The target is an SH3b domain-containing protein from Streptomyces, possibly just one domain of it: MALRSAPNRGSQIIRFAHRGDAVSIFCKTGGETVQGNPLWYLLTDGTWAWGAARYIDTIGPAPRWC

The starting binder is an antibody Fv: VH: QVQLQESGPGLVKPSETLSLTCTVSGGSISVPPYQWGWIRQPPGKGLEWIGSILGLISTRYNPSLKSRVTISVDTSKNQFSLKMNSMTAADTAVYYCARTRLSPSPSNPGGIPRPLDYWGQGTLVTVSS VL: QSALTQPPSVSGAPGQRVAISCTGSSANIGGGEPVHWYQQLPRTAPKLLIYGNNQRHSGVPDRFSGSQSGTSASLVITGLQPEDEADYFCQSFDENLRATVFGTGTKVTVL

Predicted structure:
């Protein structure tokens, strides 16, 4: 999936995450709705980027709001 | 280093709309962990947070002002803006733009630090007939 | 009403210690929301002094320190200098309001 500079699919692609990749979720916010899910995660894996929550399965506690 | 500068009219008539712009230089407004916010200070009084925008589209507003405030971004000009409707004399204040960097802090259990690490000089807005 | 309350003023002689309280609630400081502190010199913009309860911003002298306990936070200035005469504001996030909140402000006077 594309990880982006803003919580929408029209923003610059910063990097990609692949199925099975572990990502570090810092916080969540509302953005463009993707397949019924309006949430986006701010990821902190070396380079800050936004990923659509629809495609990210969480492990452990629910992500906190930004 | 990053610098912020407010611009807009210094005088607004009652019931009119205030429009302010903050120009960011020395860094991009499009960097993901940054929030861009507006704060005001009536003369001789304290600071009041107006609102902020995260990720260029996700807004949060002071509940007491929410009905009349809009914050937006123009990435092509590296600017963000404040619009505030229905101005009254009580809205006379110095208006600041500022940046928040979201980042982890090892000394900070549980919460997200939201410090305002860069501020503009401020611009006085007077509401008068 | 402000969500964070500070004393209106504190004073001290040069070289002395002053402390500024910032009292909140379980919706903000007591809920684990970090406290930040700002110094505002006359006719200037505020500048970040302390963030994350106890971290000094770049260039801030180590005579400034911050702490948090329960629903309150404190800014301490040791070795008070004439240039420390300013207004000081605390800041946190309020989870009920879902908003950034500032303290009422404290004027520090150097005698």
């Amino acid at each position: 999936m594309a990880l982006r500079s803003a919580p929408n699919r029209g923003s610059q692609i910063i990097r990609f995450a692949h199925r099975g990749d572990a990502v570090s979720i810092f916080c969540k916010t509302g953005g463009e709705t993707v397949q019924g899910n309006p949430l986006w995660y701010l990821l902190t894996d070396g380079t800050w980027a936004w990923g659509a929550a629809r495609y990210i399965d969480t492990i452990g506690p629910a992500p906190r709001w930004c | 280093q990053v610098q912020l500068q407010e611009s807009g009219p210094g005088l607004v008539k009652p019931s009119e709309t205030l429009s302010l712009t903050c120009t960011v230089s020395g860094g991009s407004i499009s960097v993901p962990p940054y929030q861009w916010g507006w704060i005001r200070q009536p003369p001789g009084k304290g600071l009041e947070w107006i609102g902020s925008i995260l990720g260029l589209i996700s807004t949060r507003y002071n509940p007491s002002l929410k009905s009349r405030v809009t914050i937006s971004v123009d990435t092509s000009k590296n600017q963000f803006s404040l619009k505030m409707n229905s101005m009254t004399a009580a809205d006379t204040a110095v208006y600041y733009c500022a940046r928040t960097r979201l980042s982890p802090s090892p000394s900070n259990p549980g919460g997200i630090p939201r410090p305002l690490d860069y501020w503009g000089q401020g611009t006085l807005v007077t509401v008068s007939s | 009403q402000s969500a964070l309350t500070q004393p209106p003023s504190v004073s001290g002689a040069p070289g002395q210690r002053v402390a500024i309280s910032c009292t909140g609630s379980s919706a903000n400081i007591g809920g684990g929301e970090p406290v930040h502190w700002y110094q505002q010199l006359p006719r200037t913009a505020p500048k970040l002094l302390i963030y994350g309860n106890n971290q000094r911003h770049s260039g801030v002298p180590d005579r400034f320190s911050g702490s948090q306990s329960g629903t309150s936070a404190s800014l301490v200035i040791t070795g008070l200098q004439p240039e420390d005469e300013a207004d000081y504001f605390c800041q946190s996030f309020d989870e009920n309001l879902r908003a950034t909140v500032f303290g009422t402000g404290t004027k520090v006077t150097v005698l």

The site comprises target strand residues F26, C27, T29, G30, L42 and W50, and loop residues S5, A6, P7, N8, W48, R64, W65 and C66, the last in the chain. Binder residues are labelled VH or VL and numbered sequentially along each chain, rather than by an antibody convention. All structures and binding effects here come from computer prediction, not from laboratory measurement.

How does VH R114→I look for binding?

Prediction: Very poor; binding deteriorates sharply. In the starting design, this CDR-H3 arginine hydrogen-bonds to the backbone of target C66. Isoleucine is shorter and has no side-chain donor, which may be why the mutant finds no reliable binding position.

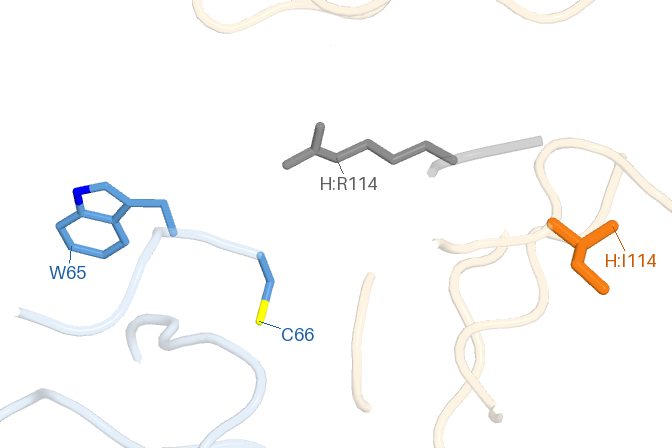
VH R114→I is overlaid on the earlier pose near target W65 and C66, with the old side chain gray, the new one orange and the target's residues blue. These views use one predicted model apiece and draw its polar contacts as dashes; the text follows the consensus of the predictions, so the two can differ.

What is the expected binding outcome of VH S30→T + G55→W + L102→V?

Prediction: Probably much weaker binding. Before the change, VH S30 grazes target S5, VH G55 lightly touches target A6, P7 and W50, and VH L102 rests against target F26. The mutant has no dependable pose. Tryptophan could crowd the space at 55, or valine could fall short of the aromatic ring, but the three effects cannot be separated.

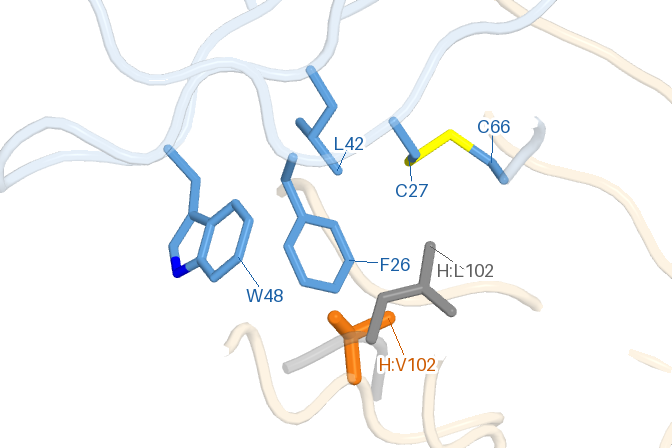
VH L102→V is overlaid on the earlier pose beside target F26, C27, L42, W48 and C66.

What impact does VH I112→E have on binding strength?

Prediction: Binding strength decreases greatly. This CDR-H3 isoleucine lies against target F26, R64 and C66, and with glutamate the complex becomes uncertain. A nearby arginine might seem to invite an acid, but the likely need here is nonpolar packing, and burying a charge is costly.

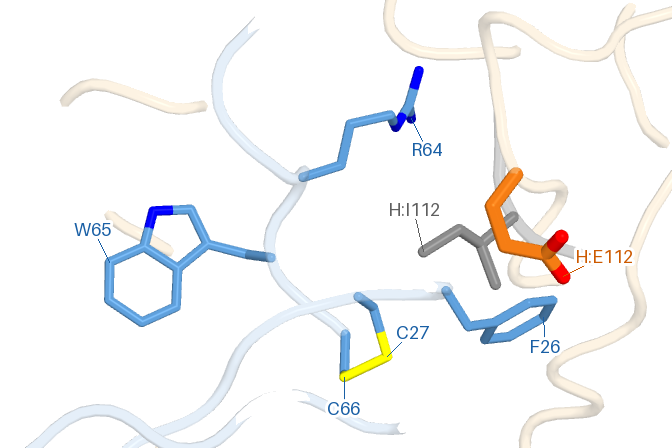
VH I112→E is shown with target F26, C27, R64, W65 and C66.

If the starting design acquires VH P32→Q + L54→I + G111→E, which way would binding move?

Prediction: Upward, most likely. In CDR-H1, VH Q32 keeps the proline's contacts with target W48 and W50 but gives up S5, I14 and A49. In CDR-H2, VH I54 retains target W50 and C66 and adds T29. VH E111 makes no lasting contact, whereas the glycine brushes target R64.

Elsewhere, VH Q35 and S58 gain hydrogen bonds to the backbones of target C66 and G30, respectively, and VH I112 trades target C66 for C27. The interface seems to settle into a better fit, though no single substitution can take the credit. All three are carried forward in the best design so far.

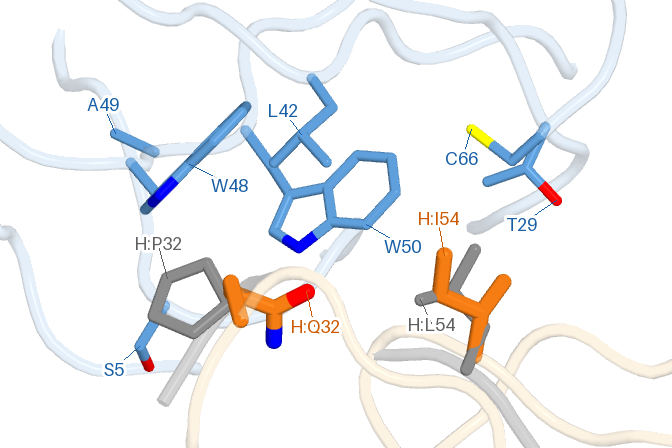
VH P32→Q + L54→I is shown among target S5, T29, W48, W50 and C66.

How does VH I57→Y look for binding?

Prediction: Poor; binding weakens. Tyrosine keeps the isoleucine's packing on target P7 and N8 and also reaches G31 and E32. However, VH I54 loses target C66, and VH S58 loses both its packing and its hydrogen bond with target T29. The larger ring appears to win its contacts by displacing its CDR-H2 neighbours.

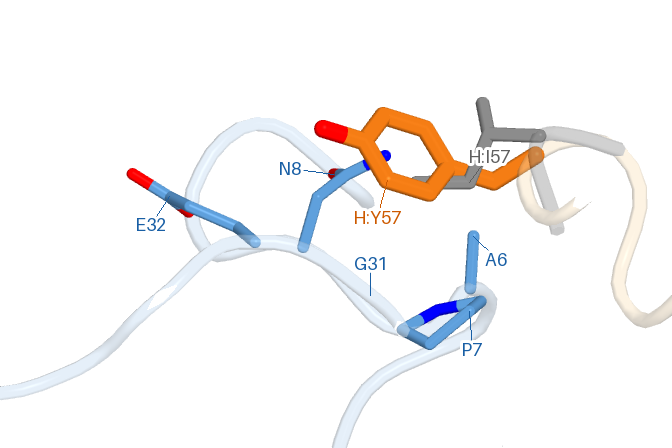
VH I57→Y is shown with target P7, N8, G31 and E32.

What is the expected binding outcome of VH R60→N?

Prediction: Probably improved binding. The arginine hydrogen-bonds to the backbone of target C66, while the shorter asparagine has no persistent contact with the target. The contacts do not explain the gain, although they suggest this bond is dispensable. VH N60 joins the best design so far.

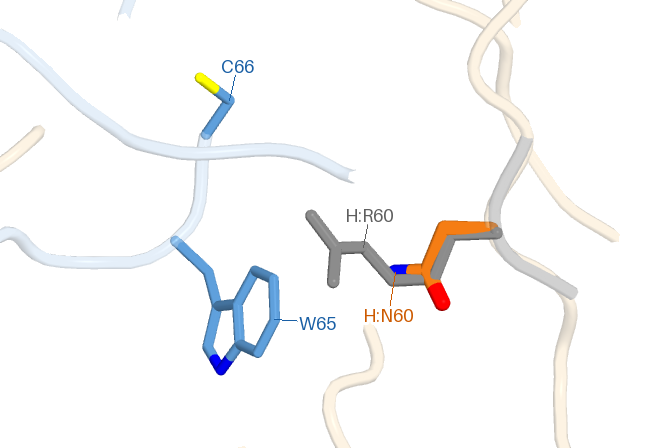
VH R60→N is shown near target W65 and C66.

How does VH G55→N affect binding strength?

Prediction: Binding strength falls steeply. The glycine only skims target A6, P7 and W50, yet replacing it leaves no trustworthy pose. There may be no room for a side chain, or CDR-H2 may need a backbone shape that glycine adopts most easily.

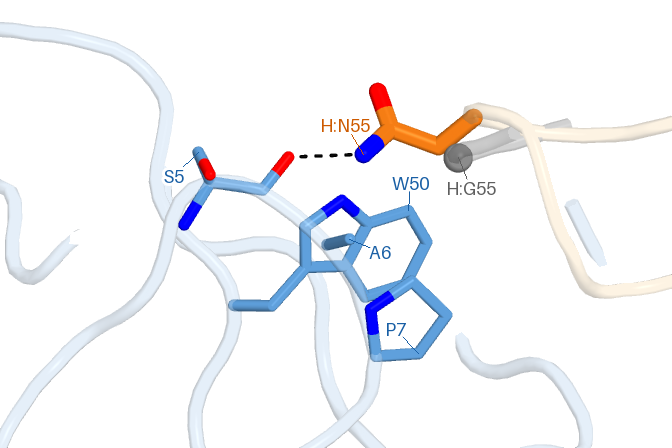
VH G55→N is shown with target S5, A6, P7 and W50.

If the best design so far acquires VL R98→K, which way would binding move?

Prediction: Downward, most likely. Both residues at this CDR-L3 position pack against target W65, and both are positive, so the contacts leave the loss unexplained. One possibility is that arginine's flat guanidinium group suits the tryptophan ring better than lysine's compact amine.

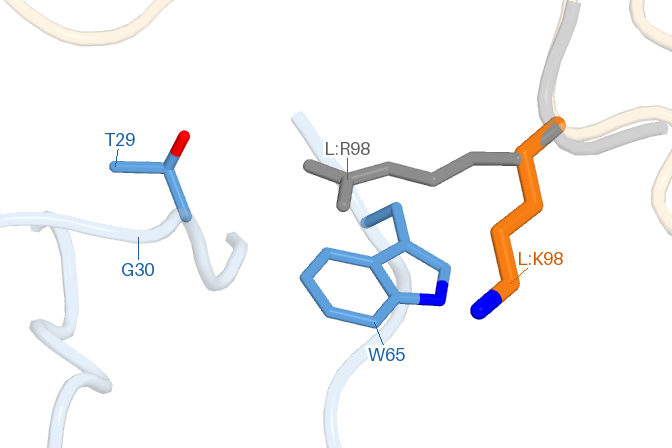
VL R98→K is shown with target T29, G30 and W65.

How does VH R114→G look for binding?

Prediction: Very poor; binding drops markedly. In the best design so far, this arginine hydrogen-bonds to the backbone of target W65. Glycine removes the side chain altogether and, like isoleucine, gives no convincing complex. Together, the two mutants suggest that a long donor reaching the end of the target chain is important.

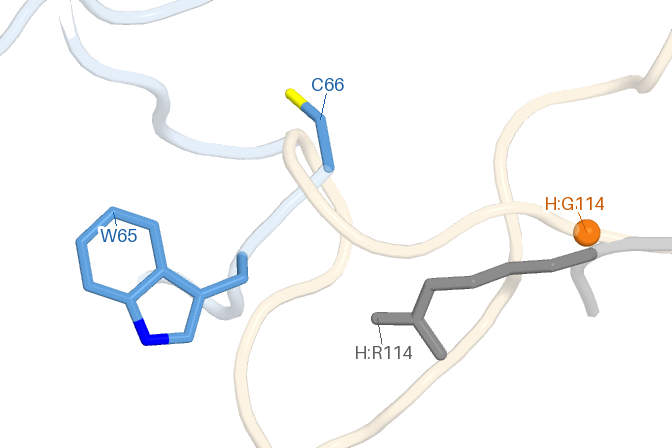
VH R114→G is overlaid on the earlier pose near target W65 and C66.

What is the expected binding outcome of VH S58→L?

Prediction: Probably greatly diminished binding. The serine nestles against target T29 and hydrogen-bonds both to it and to the backbone of G30. With leucine, the binder cannot be placed with confidence. A bulkier side chain without a hydroxyl plausibly misfits this close, polar contact.

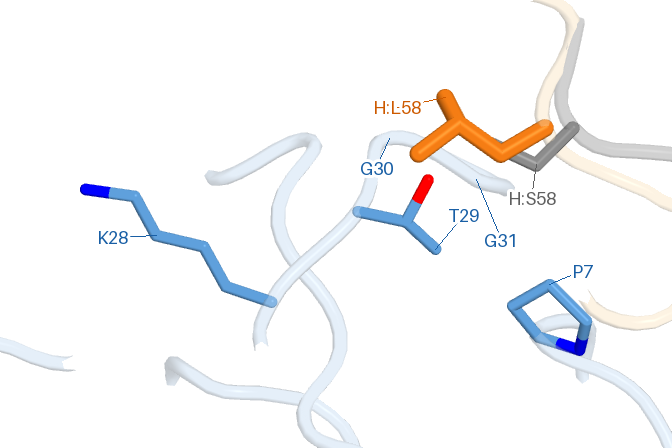
VH S58→L is overlaid on the earlier pose beside target P7, T29, G30 and G31.

What impact does VH G55→I + VH S103→Y + VL R98→Y have on binding strength?

Prediction: Binding strength decreases greatly. Beforehand, VH G55 sits lightly against target A6, P7 and W50, VH S103 grazes target F26, and VL R98 lies on target W65. Afterwards, no reliable pose remains. Losing the glycine could be enough, given the asparagine result, so little can be concluded about either tyrosine.

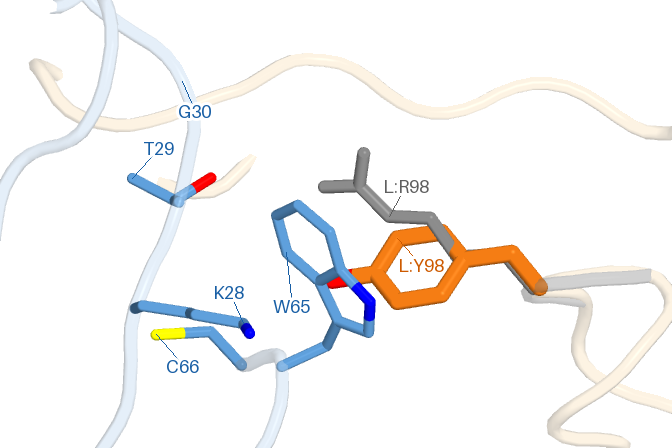
VL R98→Y is overlaid on the earlier pose near target T29, G30, W65 and C66.

If the best design so far acquires VH I54→L + G55→V + G110→S, which way would binding move?

Prediction: Far downward, most likely. VH I54 packs against target T29, W50 and C66, VH G55 lies just beside target P7, and the backbone of VH G110 hydrogen-bonds to target R64. The mutant's placement is uncertain. Leucine at 54 is compatible with the starting pose, so suspicion falls more on the glycine substitutions, especially at 55, though none is isolated here.

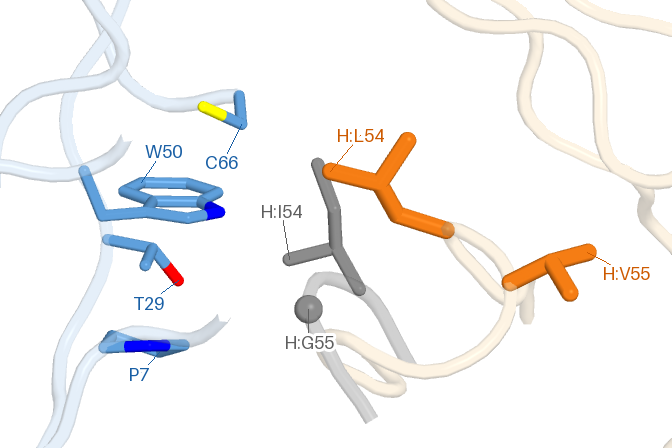
VH I54→L + G55→V is shown with target P7, T29, W50 and C66.

How does VH S58→N look for binding?

Prediction: Very poor; binding deteriorates sharply. Asparagine preserves the serine's hydrogen bonds to target T29 and the G30 backbone, keeps the packing on T29 and adds some on G30. These contacts do not account for the decline. Since leucine also fares badly, small size may matter here as well as polarity.

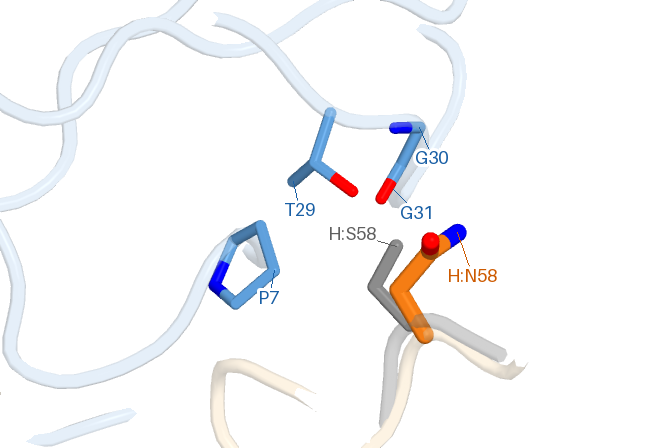
VH S58→N is shown with target P7, T29, G30 and G31.

What is the expected binding outcome of VL R98→F?

Prediction: Probably diminished binding. Phenylalanine still packs against target W65, and VH P33 gains a contact with target F26, but VL E33 and E95 both lose their salt bridges to target R64. That indirect loss may outweigh the new packing. Neither lysine's charge nor phenylalanine's flat ring matches arginine, which offers both charge and flatness.

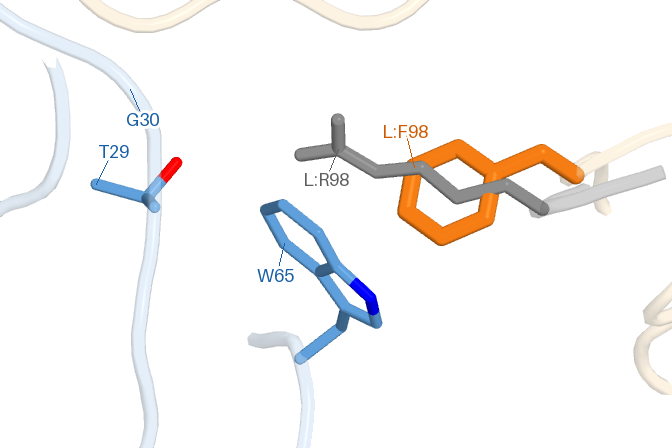
VL R98→F is shown with target T29, G30 and W65.

How does VH G55→Y affect binding strength?

Prediction: Binding strength falls steeply. The glycine's faint contacts with target A6, P7 and W50 give way to a complex with no dependable arrangement. Tyrosine might in principle stack on proline or tryptophan, but the similar result with asparagine points to a position too tight or too conformationally demanding for either.

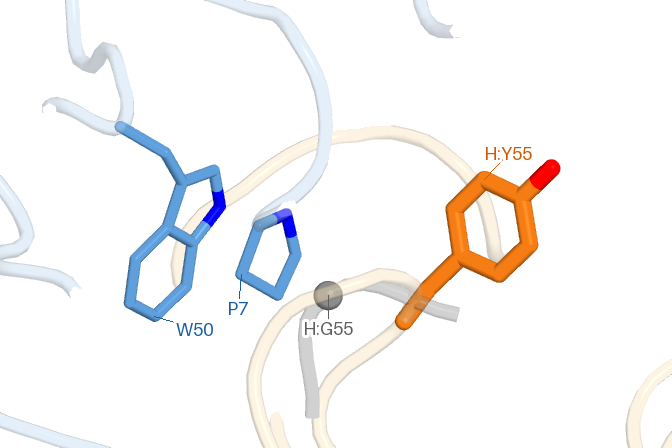
VH G55→Y is overlaid on the earlier pose beside target P7 and W50.

If the best design so far acquires VH G110→R, which way would binding move?

Prediction: Probably nowhere; it stays about flat. The glycine's backbone hydrogen bond to target R64 disappears, and the arginine leans on target P61 instead. The exchange may roughly balance, suggesting that this glycine is more replaceable than VH G55. The substitution is not kept.

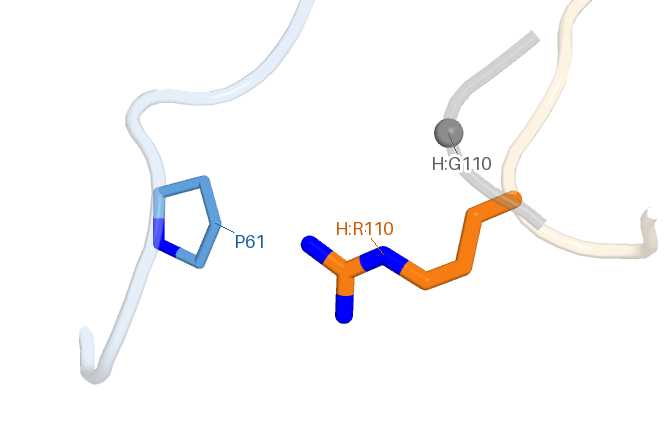
VH G110→R is shown with target P61.

How does VH P113→L look for binding?

Prediction: Promising; binding improves. Neither proline nor leucine holds a contact with the target. Next door, however, VH R114 adds a hydrogen bond to the backbone of target C66, and VL F93 comes to rest on target W65. Removing proline's backbone constraint may let CDR-H3 settle more favorably around the end of the target chain. This substitution is kept.

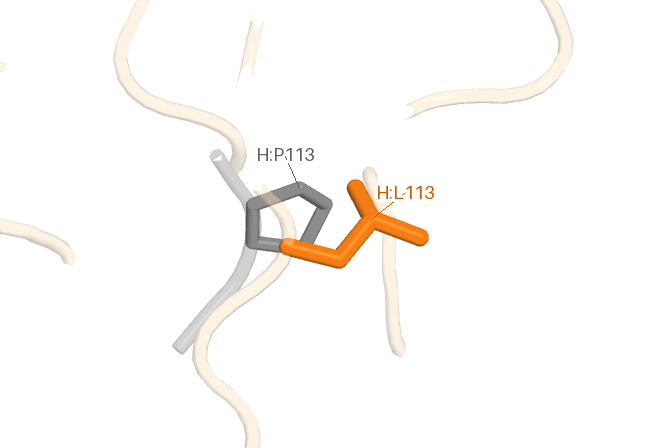
VH P113→L is shown with no target residue close enough to be drawn.

The best design overall carries VH P32→Q + L54→I + R60→N + G111→E + P113→L, with VL unchanged. It has a confidently modelled interface and is predicted to bind far better than the starting design.

Its sequence is: VH: QVQLQESGPGLVKPSETLSLTCTVSGGSISVQPYQWGWIRQPPGKGLEWIGSIIGLISTNYNPSLKSRVTISVDTSKNQFSLKMNSMTAADTAVYYCARTRLSPSPSNPGEILRPLDYWGQGTLVTVSS VL: QSALTQPPSVSGAPGQRVAISCTGSSANIGGGEPVHWYQQLPRTAPKLLIYGNNQRHSGVPDRFSGSQSGTSASLVITGLQPEDEADYFCQSFDENLRATVFGTGTKVTVL

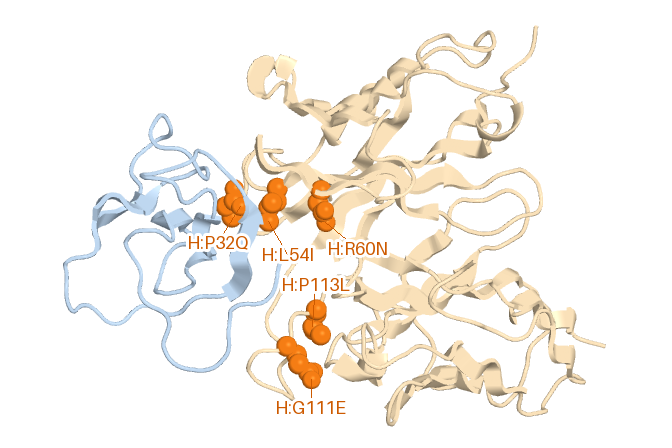
The final complex shows the target in pale blue, the binder in pale orange and the side chains that differ from the start as orange spheres.

Against this target, the predictions favor a close grip on the end of the chain. The backbone of target W65 and C66 takes hydrogen bonds from VH R114, and C66 takes another from VH Q35. The target's W65 ring is met by VL F93 and R98, with arginine preferred to lysine or phenylalanine at 98. Target R64 pairs with the acids VL E33 and E95 and with the backbones of VH G110 and VL G31.

Nonpolar packing covers much of the rest: VH L102, P104 and I112 on target F26, VH I54 on target T29, W50 and C66, and VH I57 on target P7 and N8. VH Q32 and P33 cover target W48. CDR-H2 does best with glycine at 55 and a small serine at 58, bonded to target T29 and G30. Away from direct contact, asparagine is favored over arginine at VH 60 and leucine over proline at VH 113.

The predictions argue against replacing VH G55 or R114, enlarging VH I57 or S58, and putting an acid at VH 112. They also caution against judging a substitution by its own contacts alone, since what it does to its neighbours can matter more.